Biochemist: The target is a putative phage protein of the HK97 gp10 family, from Lancefieldella rimae: MSIDVTLDADDFTAKLTDLQELRVDTAIKRTVNEVAEDLRNITPRRTGELVGSIRQSVSKSEGEVGFTSEYAPHVEYGHRQNVGQYVPKLGKRLKAPFVEGQHFFSREMEATRRVLKKRIQDLLREGGM

The starting design is a 66-residue minibinder: MKLLRPNPAKGPGFWRIPSFGDDDEEALEVRREFLEEFGDVMSGEQREASEARIRRLERRVARARQ

Here is the predicted structure of the unmutated complex.
């Protein structure tokens, strides 16, 4: 072939960056799917509304995971209640003015942060030799 | 790492995990944070590519603000 092909150094560098970003994006998408699955296993199941409100979305540019239920902040962070009020479904009177949060989502996201960091580190080490 | 952050615009208890390729201003911020977080495990070639992408995004953001 006698055709001179001049590669633009900036264009070649951009293509290398795009390949690495694709691998990172793939790791993020896998992580979002794994988080959603983990959440289905660990989410408190009092009424089913909370676990049933788990939504995930993976687009070209981002992953999302979360709950659409208005109960999620209360279960995660805690909530106030009326001390001494009888709750027939529990068969007891409420003893504390504040129900401590379970922090299941924060704990899951912290574990997810560590997993994602390691996956990205491994990808960078693999790609850079 | 700021890549795992709340997204209250979607509703209570919603979190997002942004990646590269969002709008240019967000993508620029994410890439800067990525370089800061992972720069020490990058090869020289990987670091140079990342910095070059950041420079291109800086130029695009500057032009868009005109």
């Amino acid at each position: 072939m006698s055709i001179d092909v001049t590669l633009d150094a900036d264009d070649f560098t951009a293509k290398l960056t795009d390949l690495q970003e694709l691998r990172v994006d793939t790791a993020i998408k896998r992580t979002v799917n794994e988080v959603a699955e983990d959440l289905r296993n660990i989410t408190p199941r009092r009424t089913g509304e909370l676990v049933g409100s788990i939504r995930q979305s993976v687009s070209k540019s981002e992953g999302e995971v979360g709950f659409t239920s208005e109960y999620a902040p209360h279960v995660e962070y805690g909530h106030r209640q009326n001390v001494g009020q009888y709750v027939p479904k529990l068969g007891k009177r409420l003893k504390a003015p504040f129900v401590e949060g379970q922090h299941f989502f924060s704990r899951e996201m912290e574990a997810t942060r560590r997993v994602l960091k390691k996956r990205i580190q491994d990808l960078l080490r693999e790609g850079g030799m | 790492m700021k890549l795992l952050r709340p997204n209250p615009a979607k509703g209570p208890g919603f979190w997002r995990i942004p990646s590269f390729g969002d709008d240019d201003e967000e993508a620029l911020e994410v890439r800067r944070e990525f370089l800061e977080e992972f720069g020490d495990v990058m090869s020289g070639e990987q670091r140079e590519a990342s910095e070059a992408r950041i420079r291109r995004l800086e130029r695009r953001v500057a032009r868009a603000r005109q």

How does it sit?

Structural biologist: Every structure and binding effect we discuss is inferred by computation, not observed. The binder's strand, F14 to I17, pairs with the target strand around G63 and V65. Its first helix lays F34 and F38 against target I120 and L124, and its second passes target T13 and T17. Each variant adds binder substitutions to the reference, the best design so far, and is compared with it.

Biochemist: What about S43→A with E45→S? Loop residue S43 grazes target G128, and E45, in the second helix, has no lasting partner.

Structural biologist: The prediction is essentially unchanged, so the reference stays. A43 still grazes target G128, and S45 only brushes target T13. Both seem too peripheral to matter much.

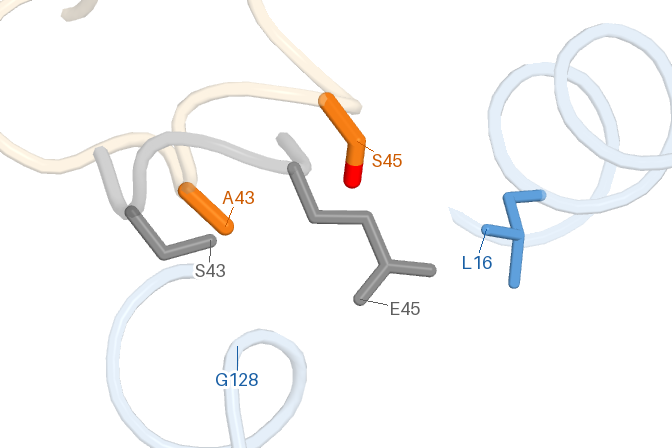
S43→A and E45→S with target L16 and G128; in the close-ups, old side chains are gray, new ones orange and target residues blue. Only one of the repeated predictions is pictured each time, with dashes for its possible hydrogen bonds; the text follows the consensus of the predictions, so the two can differ.

Biochemist: And L4→F with W15→Y? Loop residue L4 rests on target M109, T112 and R113, and W15 on target F105 and M109.

Structural biologist: This variant comes out level and is not kept. F4 has the same partners, while Y15 retains target F105 and the backbone bond to V65 but loses M109. A smaller ring appears tolerable here.

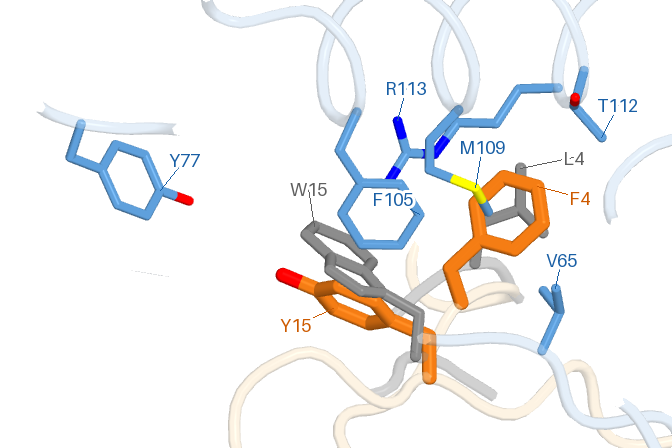
W15→Y and L4→F with target V65, F105, M109, T112 and R113.

Biochemist: Binder F34 lies against target V24, I120 and L124, and binder A52 against target T13. What do F34→L and A52→S do?

Structural biologist: They are expected to hurt, and are dropped. The binder can no longer be placed reliably. Leucine may underfill the ring's hydrophobic site, though the serine could contribute.

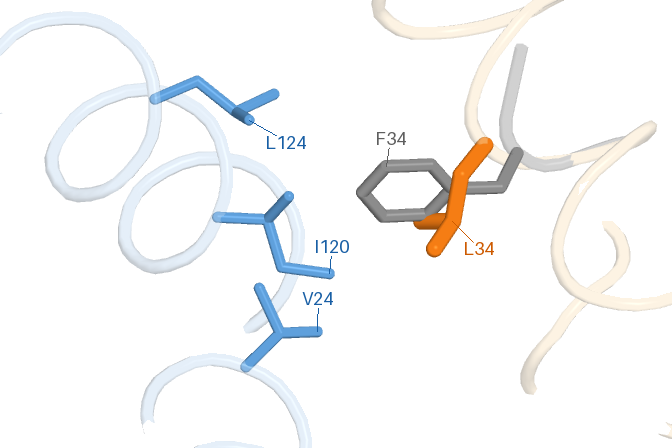
F34→L with target V24, I120 and L124.

Biochemist: How about F34→V alone, at that same patch?

Structural biologist: It comes out far behind in the prediction, with no dependable binding arrangement. Valine is hydrophobic but short, and its beta-branching suits helices poorly. The site probably needs phenylalanine's reach, so F34 stays.

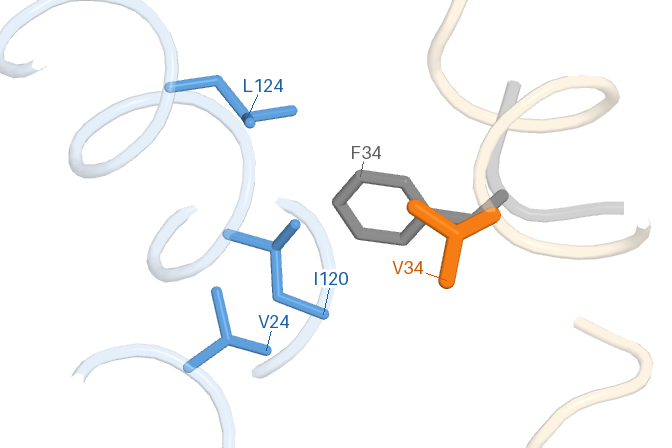
F34→V with target V24, I120 and L124.

Biochemist: At the binder's N-terminus, M1 leans on target R113. What does M1→Y do?

Structural biologist: It is computed to be neutral and is left out. Tyrosine only skims target R113, suggesting that this end offers a ring little to settle into.

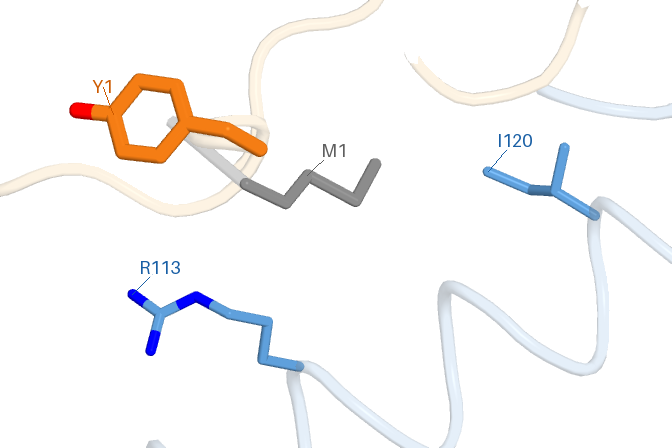
M1→Y with target R113 and I120.

Biochemist: Take F38→V with A49→Q. F38 contacts target K117, I120, Q121 and L124, while A49 touches target T13 and hydrogen-bonds to T17 through its backbone.

Structural biologist: The pair is expected to reduce affinity sharply, and the reference stands. No trustworthy placement emerges. Losing another large ring from the first helix is a plausible cause, but glutamine might also crowd the second helix's contact.

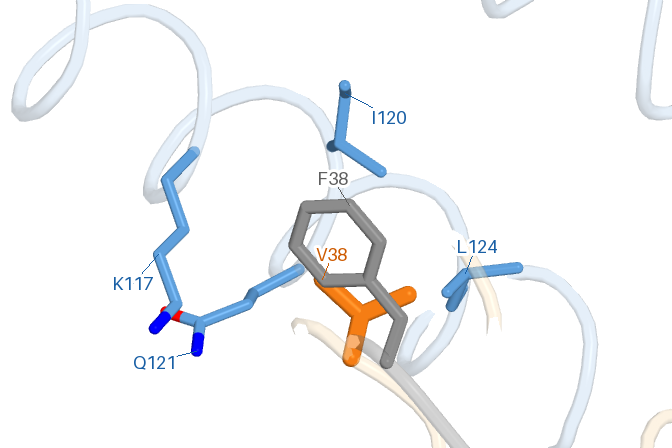
F38→V with target K117, I120, Q121 and L124.

Biochemist: What of F14→W with V41→D? F14 covers target R55 and V65 through T68; V41, ending the first helix, touches target L124 and R125.

Structural biologist: This variant comes out ahead in the prediction and becomes the reference. W14 spreads over target E64 through F67 and hydrogen-bonds to the F67 backbone. D41 touches target Q121 and L124 and forms a salt bridge with R125. Tryptophan offers a broader ring with a hydrogen-bond donor, and aspartate a complementary charge; either could explain the gain.

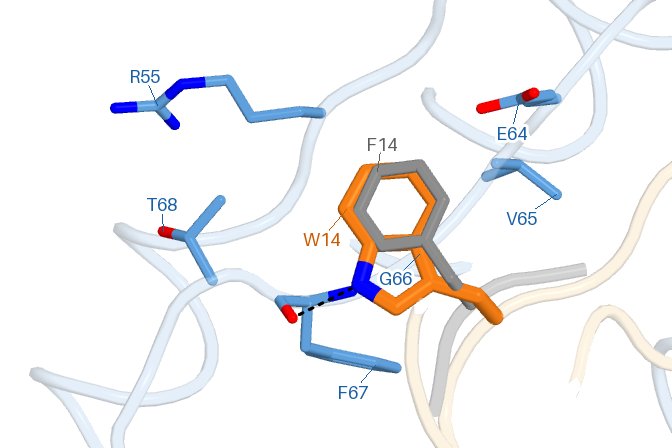
F14→W with target R55 and E64 through T68.

Biochemist: And I17→R with G21→A? In this reference, I17 sits among target I28, V32 and L116, its backbone paired with G63. Binder G21 just reaches target K60.

Structural biologist: They are computed to be strongly unfavorable and are discarded. The binder's position becomes uncertain. Burying a charge among hydrophobic side chains is the likely problem, although alanine could also restrict the loop.

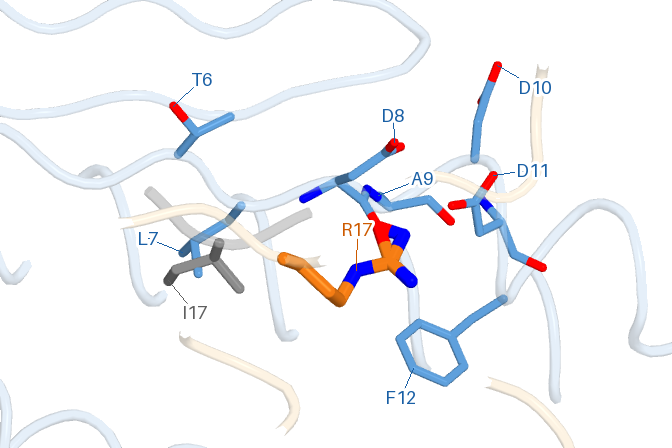
I17→R with target residues T6 through F12.

Biochemist: Consider W14→A with W15→I. W14 covers the target strand, and W15 now meets target F105, M109 and R113.

Structural biologist: The combination is expected to hurt, so neither is kept. I15 preserves the backbone pairing and touches target V65, F105 and M109, whereas A14 makes only glancing contacts. That points toward the missing ring at 14 without isolating it.

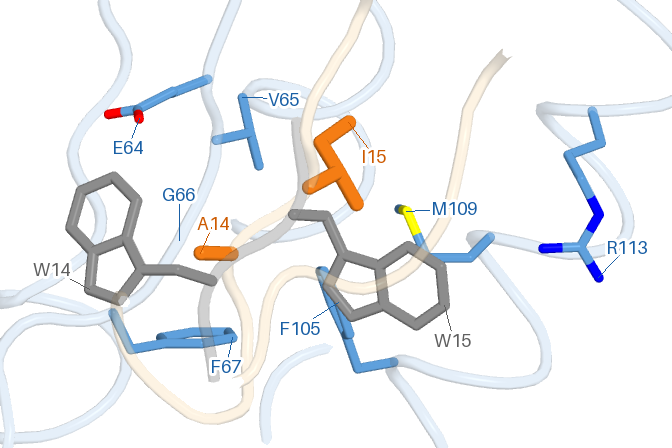
W15→I and W14→A with target E64 through F67, F105, M109 and R113.

Biochemist: What happens with W15→L and F20→N? W15 has those same neighbors, and F20, in the loop after the strand, rests on target E21 and V24.

Structural biologist: This variant falls far behind in the prediction and is set aside. With no reliable complex, there are no new contacts to interpret. Polar asparagine may cover target V24 poorly, but the pair cannot tell us which substitution is responsible.

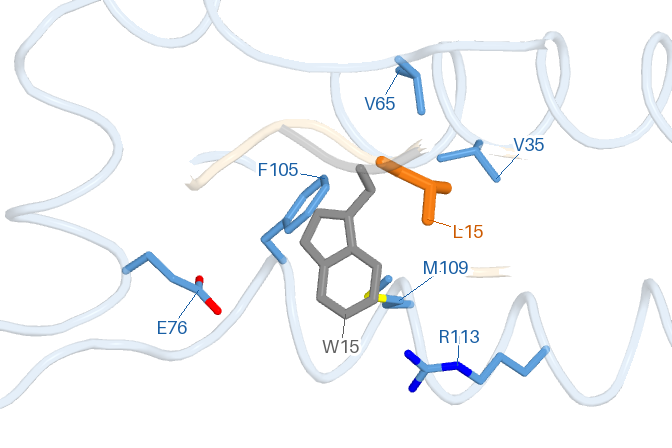
W15→L with target V35, V65, F105, M109 and R113.

Biochemist: And G13→L with W15→L? G13, just before the strand, only brushes target V65 through F67, E76 and F105.

Structural biologist: These are expected to enhance affinity, and both enter the reference. L13 nestles against target F67, A72, E76, Y77 and F105, with a backbone bond to F67. L15 contacts target V35 and V65. Farther off, binder R55 and R56 gain salt bridges to target D10 and D11. Leucine 13 plausibly fills space that glycine leaves empty, though the credit cannot be divided. Since L15 is acceptable here, F20→N looks more suspect in the previous variant.

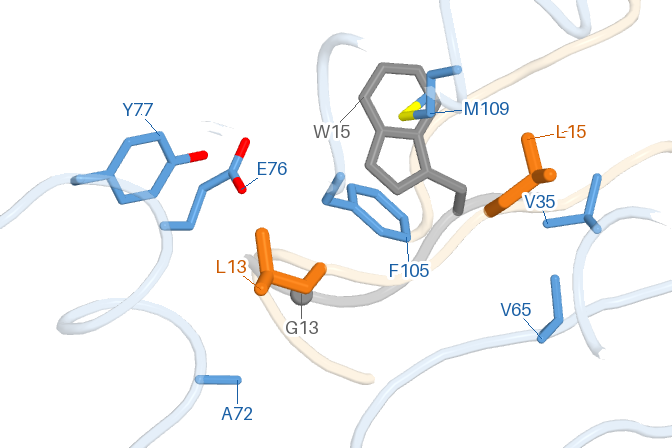
G13→L and W15→L with target V35, V65, A72, E76, Y77 and F105.

Biochemist: In the second helix, R53 now forms a salt bridge with target D18 and hydrogen-bonds to the backbone of target A14. How does R53→N fare?

Structural biologist: No real change is predicted, and R53 stays. Asparagine touches target A14 and hydrogen-bonds to T17 and E21, apparently an even exchange of polar contacts.

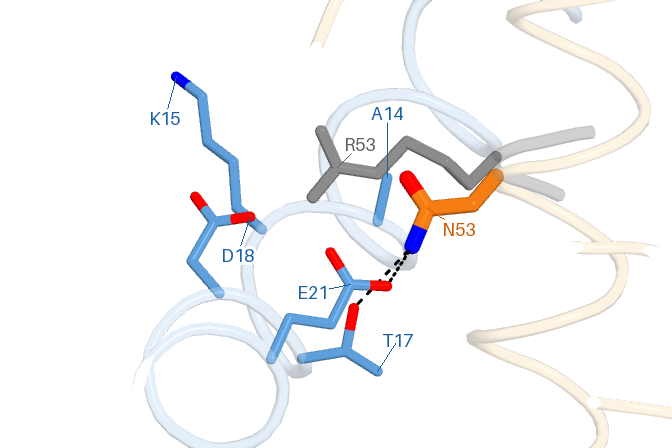
R53→N with target A14, T17, D18 and E21.

Biochemist: On the binder's strand, R16 makes a salt bridge with target E62. What about R16→D?

Structural biologist: It is expected to hurt greatly and is rejected. The bridge disappears, aspartate sits near negatively charged target E64, and binder N7 loses its hydrogen bond to that residue. Replacing attraction with repulsion along this acidic strand probably explains the loss.

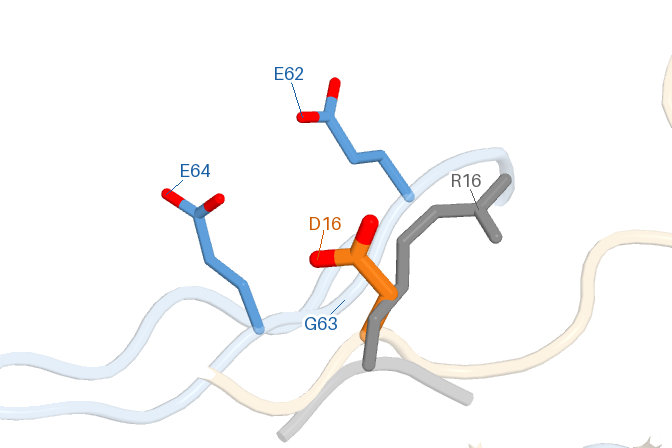
R16→D with target E62, G63 and E64.

Biochemist: And R59→W, in the second helix, where the arginine has no consistent target contact?

Structural biologist: It comes out about even, leaving the reference unchanged. Tryptophan finds no steady partner either. The salt bridges from binder R55 and R56 vanish, which suggests they contribute little.

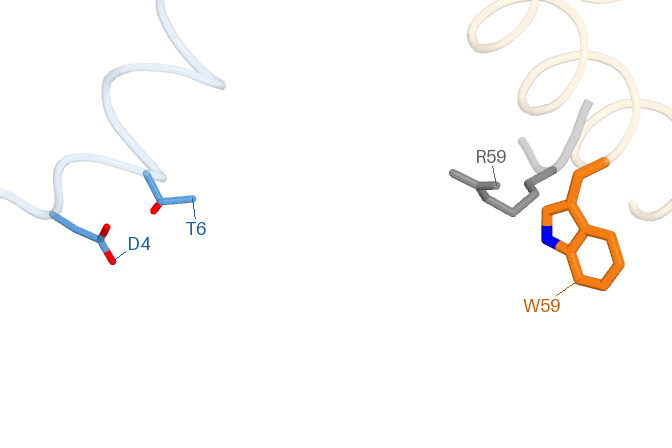
R59→W with target D4 and T6.

Biochemist: Early in that helix, Q46 touches target L124 and hydrogen-bonds to its backbone. What does Q46→F do?

Structural biologist: It is computed to be favorable and is carried forward. The ring gives up the hydrogen bond but contacts target T17, Q20 and E21 as well as L124. Spanning two target helices seems worth more than that polar link.

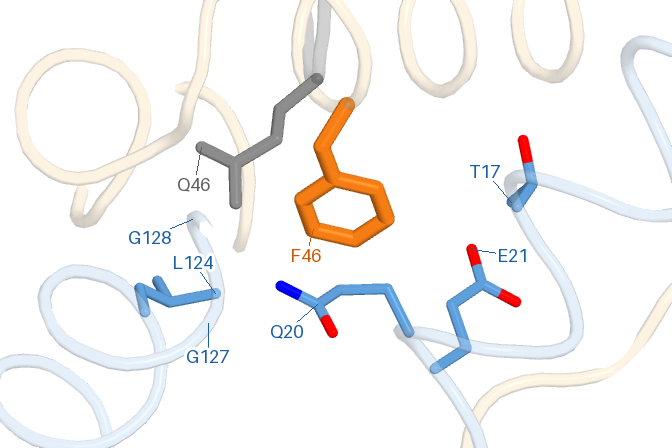
Q46→F with target T17, Q20, E21 and L124.

Biochemist: How about K10→Y with R53→V? Loop residue K10 forms a salt bridge with target E64, as R53 does with target D18.

Structural biologist: The variant comes out behind in the prediction and is dropped. Y10 scarcely reaches target E64, and V53 rests on target A14, so both bridges are gone. Asparagine is tolerated at 53, so the cost may lie in losing K10, or in valine's lack of a hydrogen-bonding side chain.

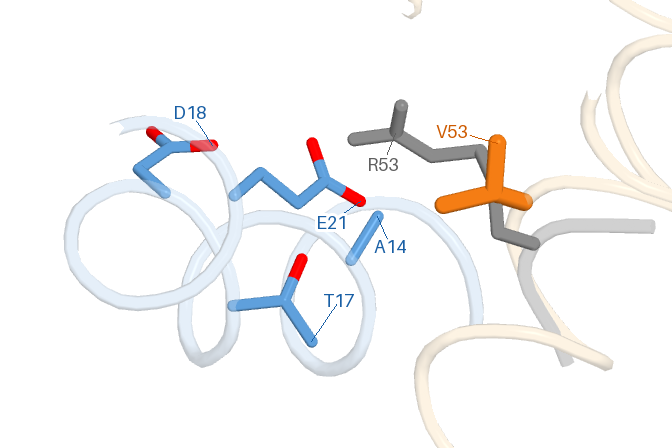
R53→V with target A14, T17, D18 and E21.

Biochemist: Binder F20 lies on target E21 and V24, its backbone now bonded to target D25. What about F20→I?

Structural biologist: That is expected to help, and it joins the reference. I20 keeps the same partners, while binder G21 gains a backbone hydrogen bond to target D25 and binder D22 settles against target S61. Isoleucine's own contacts don't explain the gain; perhaps it lets the loop sit better while staying hydrophobic.

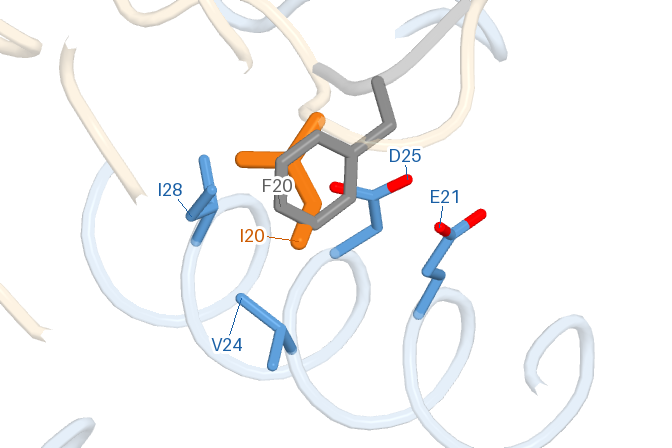
F20→I with target E21, V24, D25 and I28.

Biochemist: And W14→A alone? W14 covers target R55 and E64 through F67, hydrogen-bonding to the F67 backbone.

Structural biologist: It is expected to reduce affinity substantially, so W14 remains. Alanine merely grazes target V65, G66 and F105, and binder I20 and G21 lose their bonds to target D25. The large ring probably anchors the strand and helps position the loop beyond it.

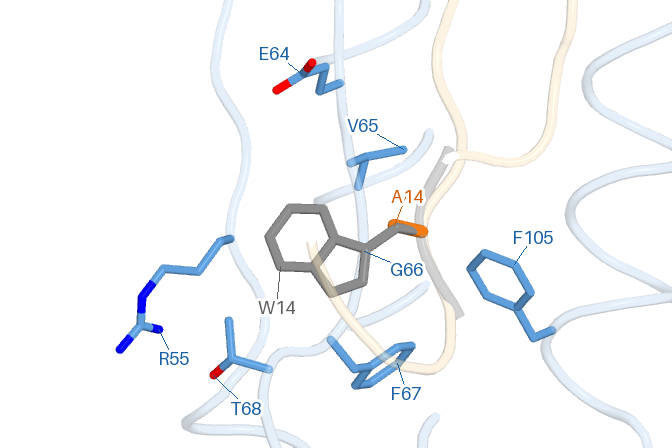
W14→A with target R55, E64 through T68 and F105.

Biochemist: What of L13→A with F46→Y? L13 occupies the site around target F67, Y77 and F105; F46 meets target T17, Q20, E21, L124 and now M129.

Structural biologist: Together they are computed to be highly unfavorable, and neither is adopted. A13 retains only its backbone bond to target F67, while Y46 keeps every partner except target E21. Emptying the leucine's site is the likelier cause, though a cost from the added hydroxyl cannot be excluded.

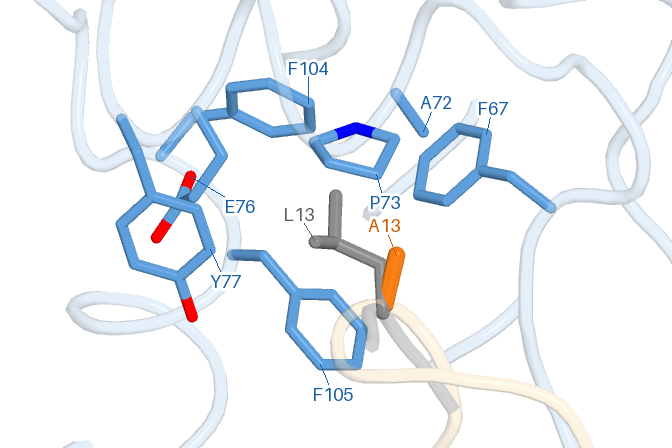
L13→A with target F67, A72, E76, Y77 and F105.

Biochemist: Which design is best overall?

Structural biologist: The one carrying G13→L, F14→W, W15→L, F20→I, V41→D and Q46→F. It comes out far ahead of the start in the prediction, with a confidently modelled interface.

Its sequence is: MKLLRPNPAKGPLWLRIPSIGDDDEEALEVRREFLEEFGDDMSGEFREASEARIRRLERRVARARQ

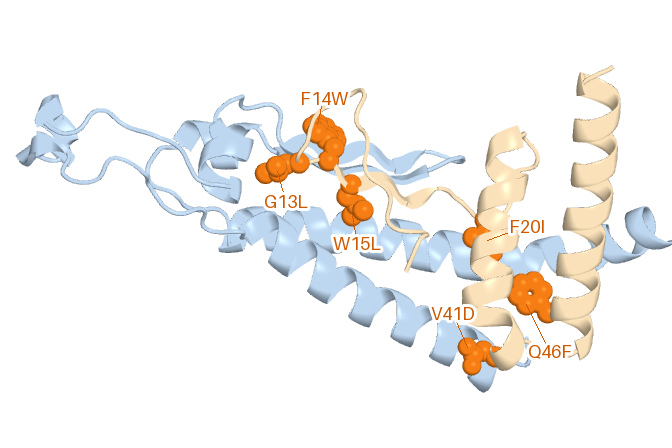
The whole final complex, with the target pale blue, the binder pale orange and side chains that differ from the start as orange spheres.

Biochemist: So what does this target want from a binder?

Structural biologist: The predictions favor a strand that pairs with the target's backbone and fills the sites beside it. That means leucine at binder position 13 against target F67, Y77 and F105, tryptophan at 14 across the target strand, and isoleucine at 17 among target I28, V32 and L116. Position 15 is more accommodating, accepting tryptophan, tyrosine or leucine in suitable combinations. Positive charge suits the acidic target E62 and E64, clearly at binder 16 and possibly at 10.

Against the target's helices, they favor isoleucine at binder position 20, phenylalanines at 34 and 46 and probably 38, and perhaps aspartate at 41 facing target R125. They disfavor shrinking the rings at 14 and 34 or putting an acid at 16. Paired substitutions also caution against small residues at 13 and 38, a charge at 17 and a polar side chain at 20. Aromatic bulk at the fringes, as at binder 1 or 59, brings no predicted benefit.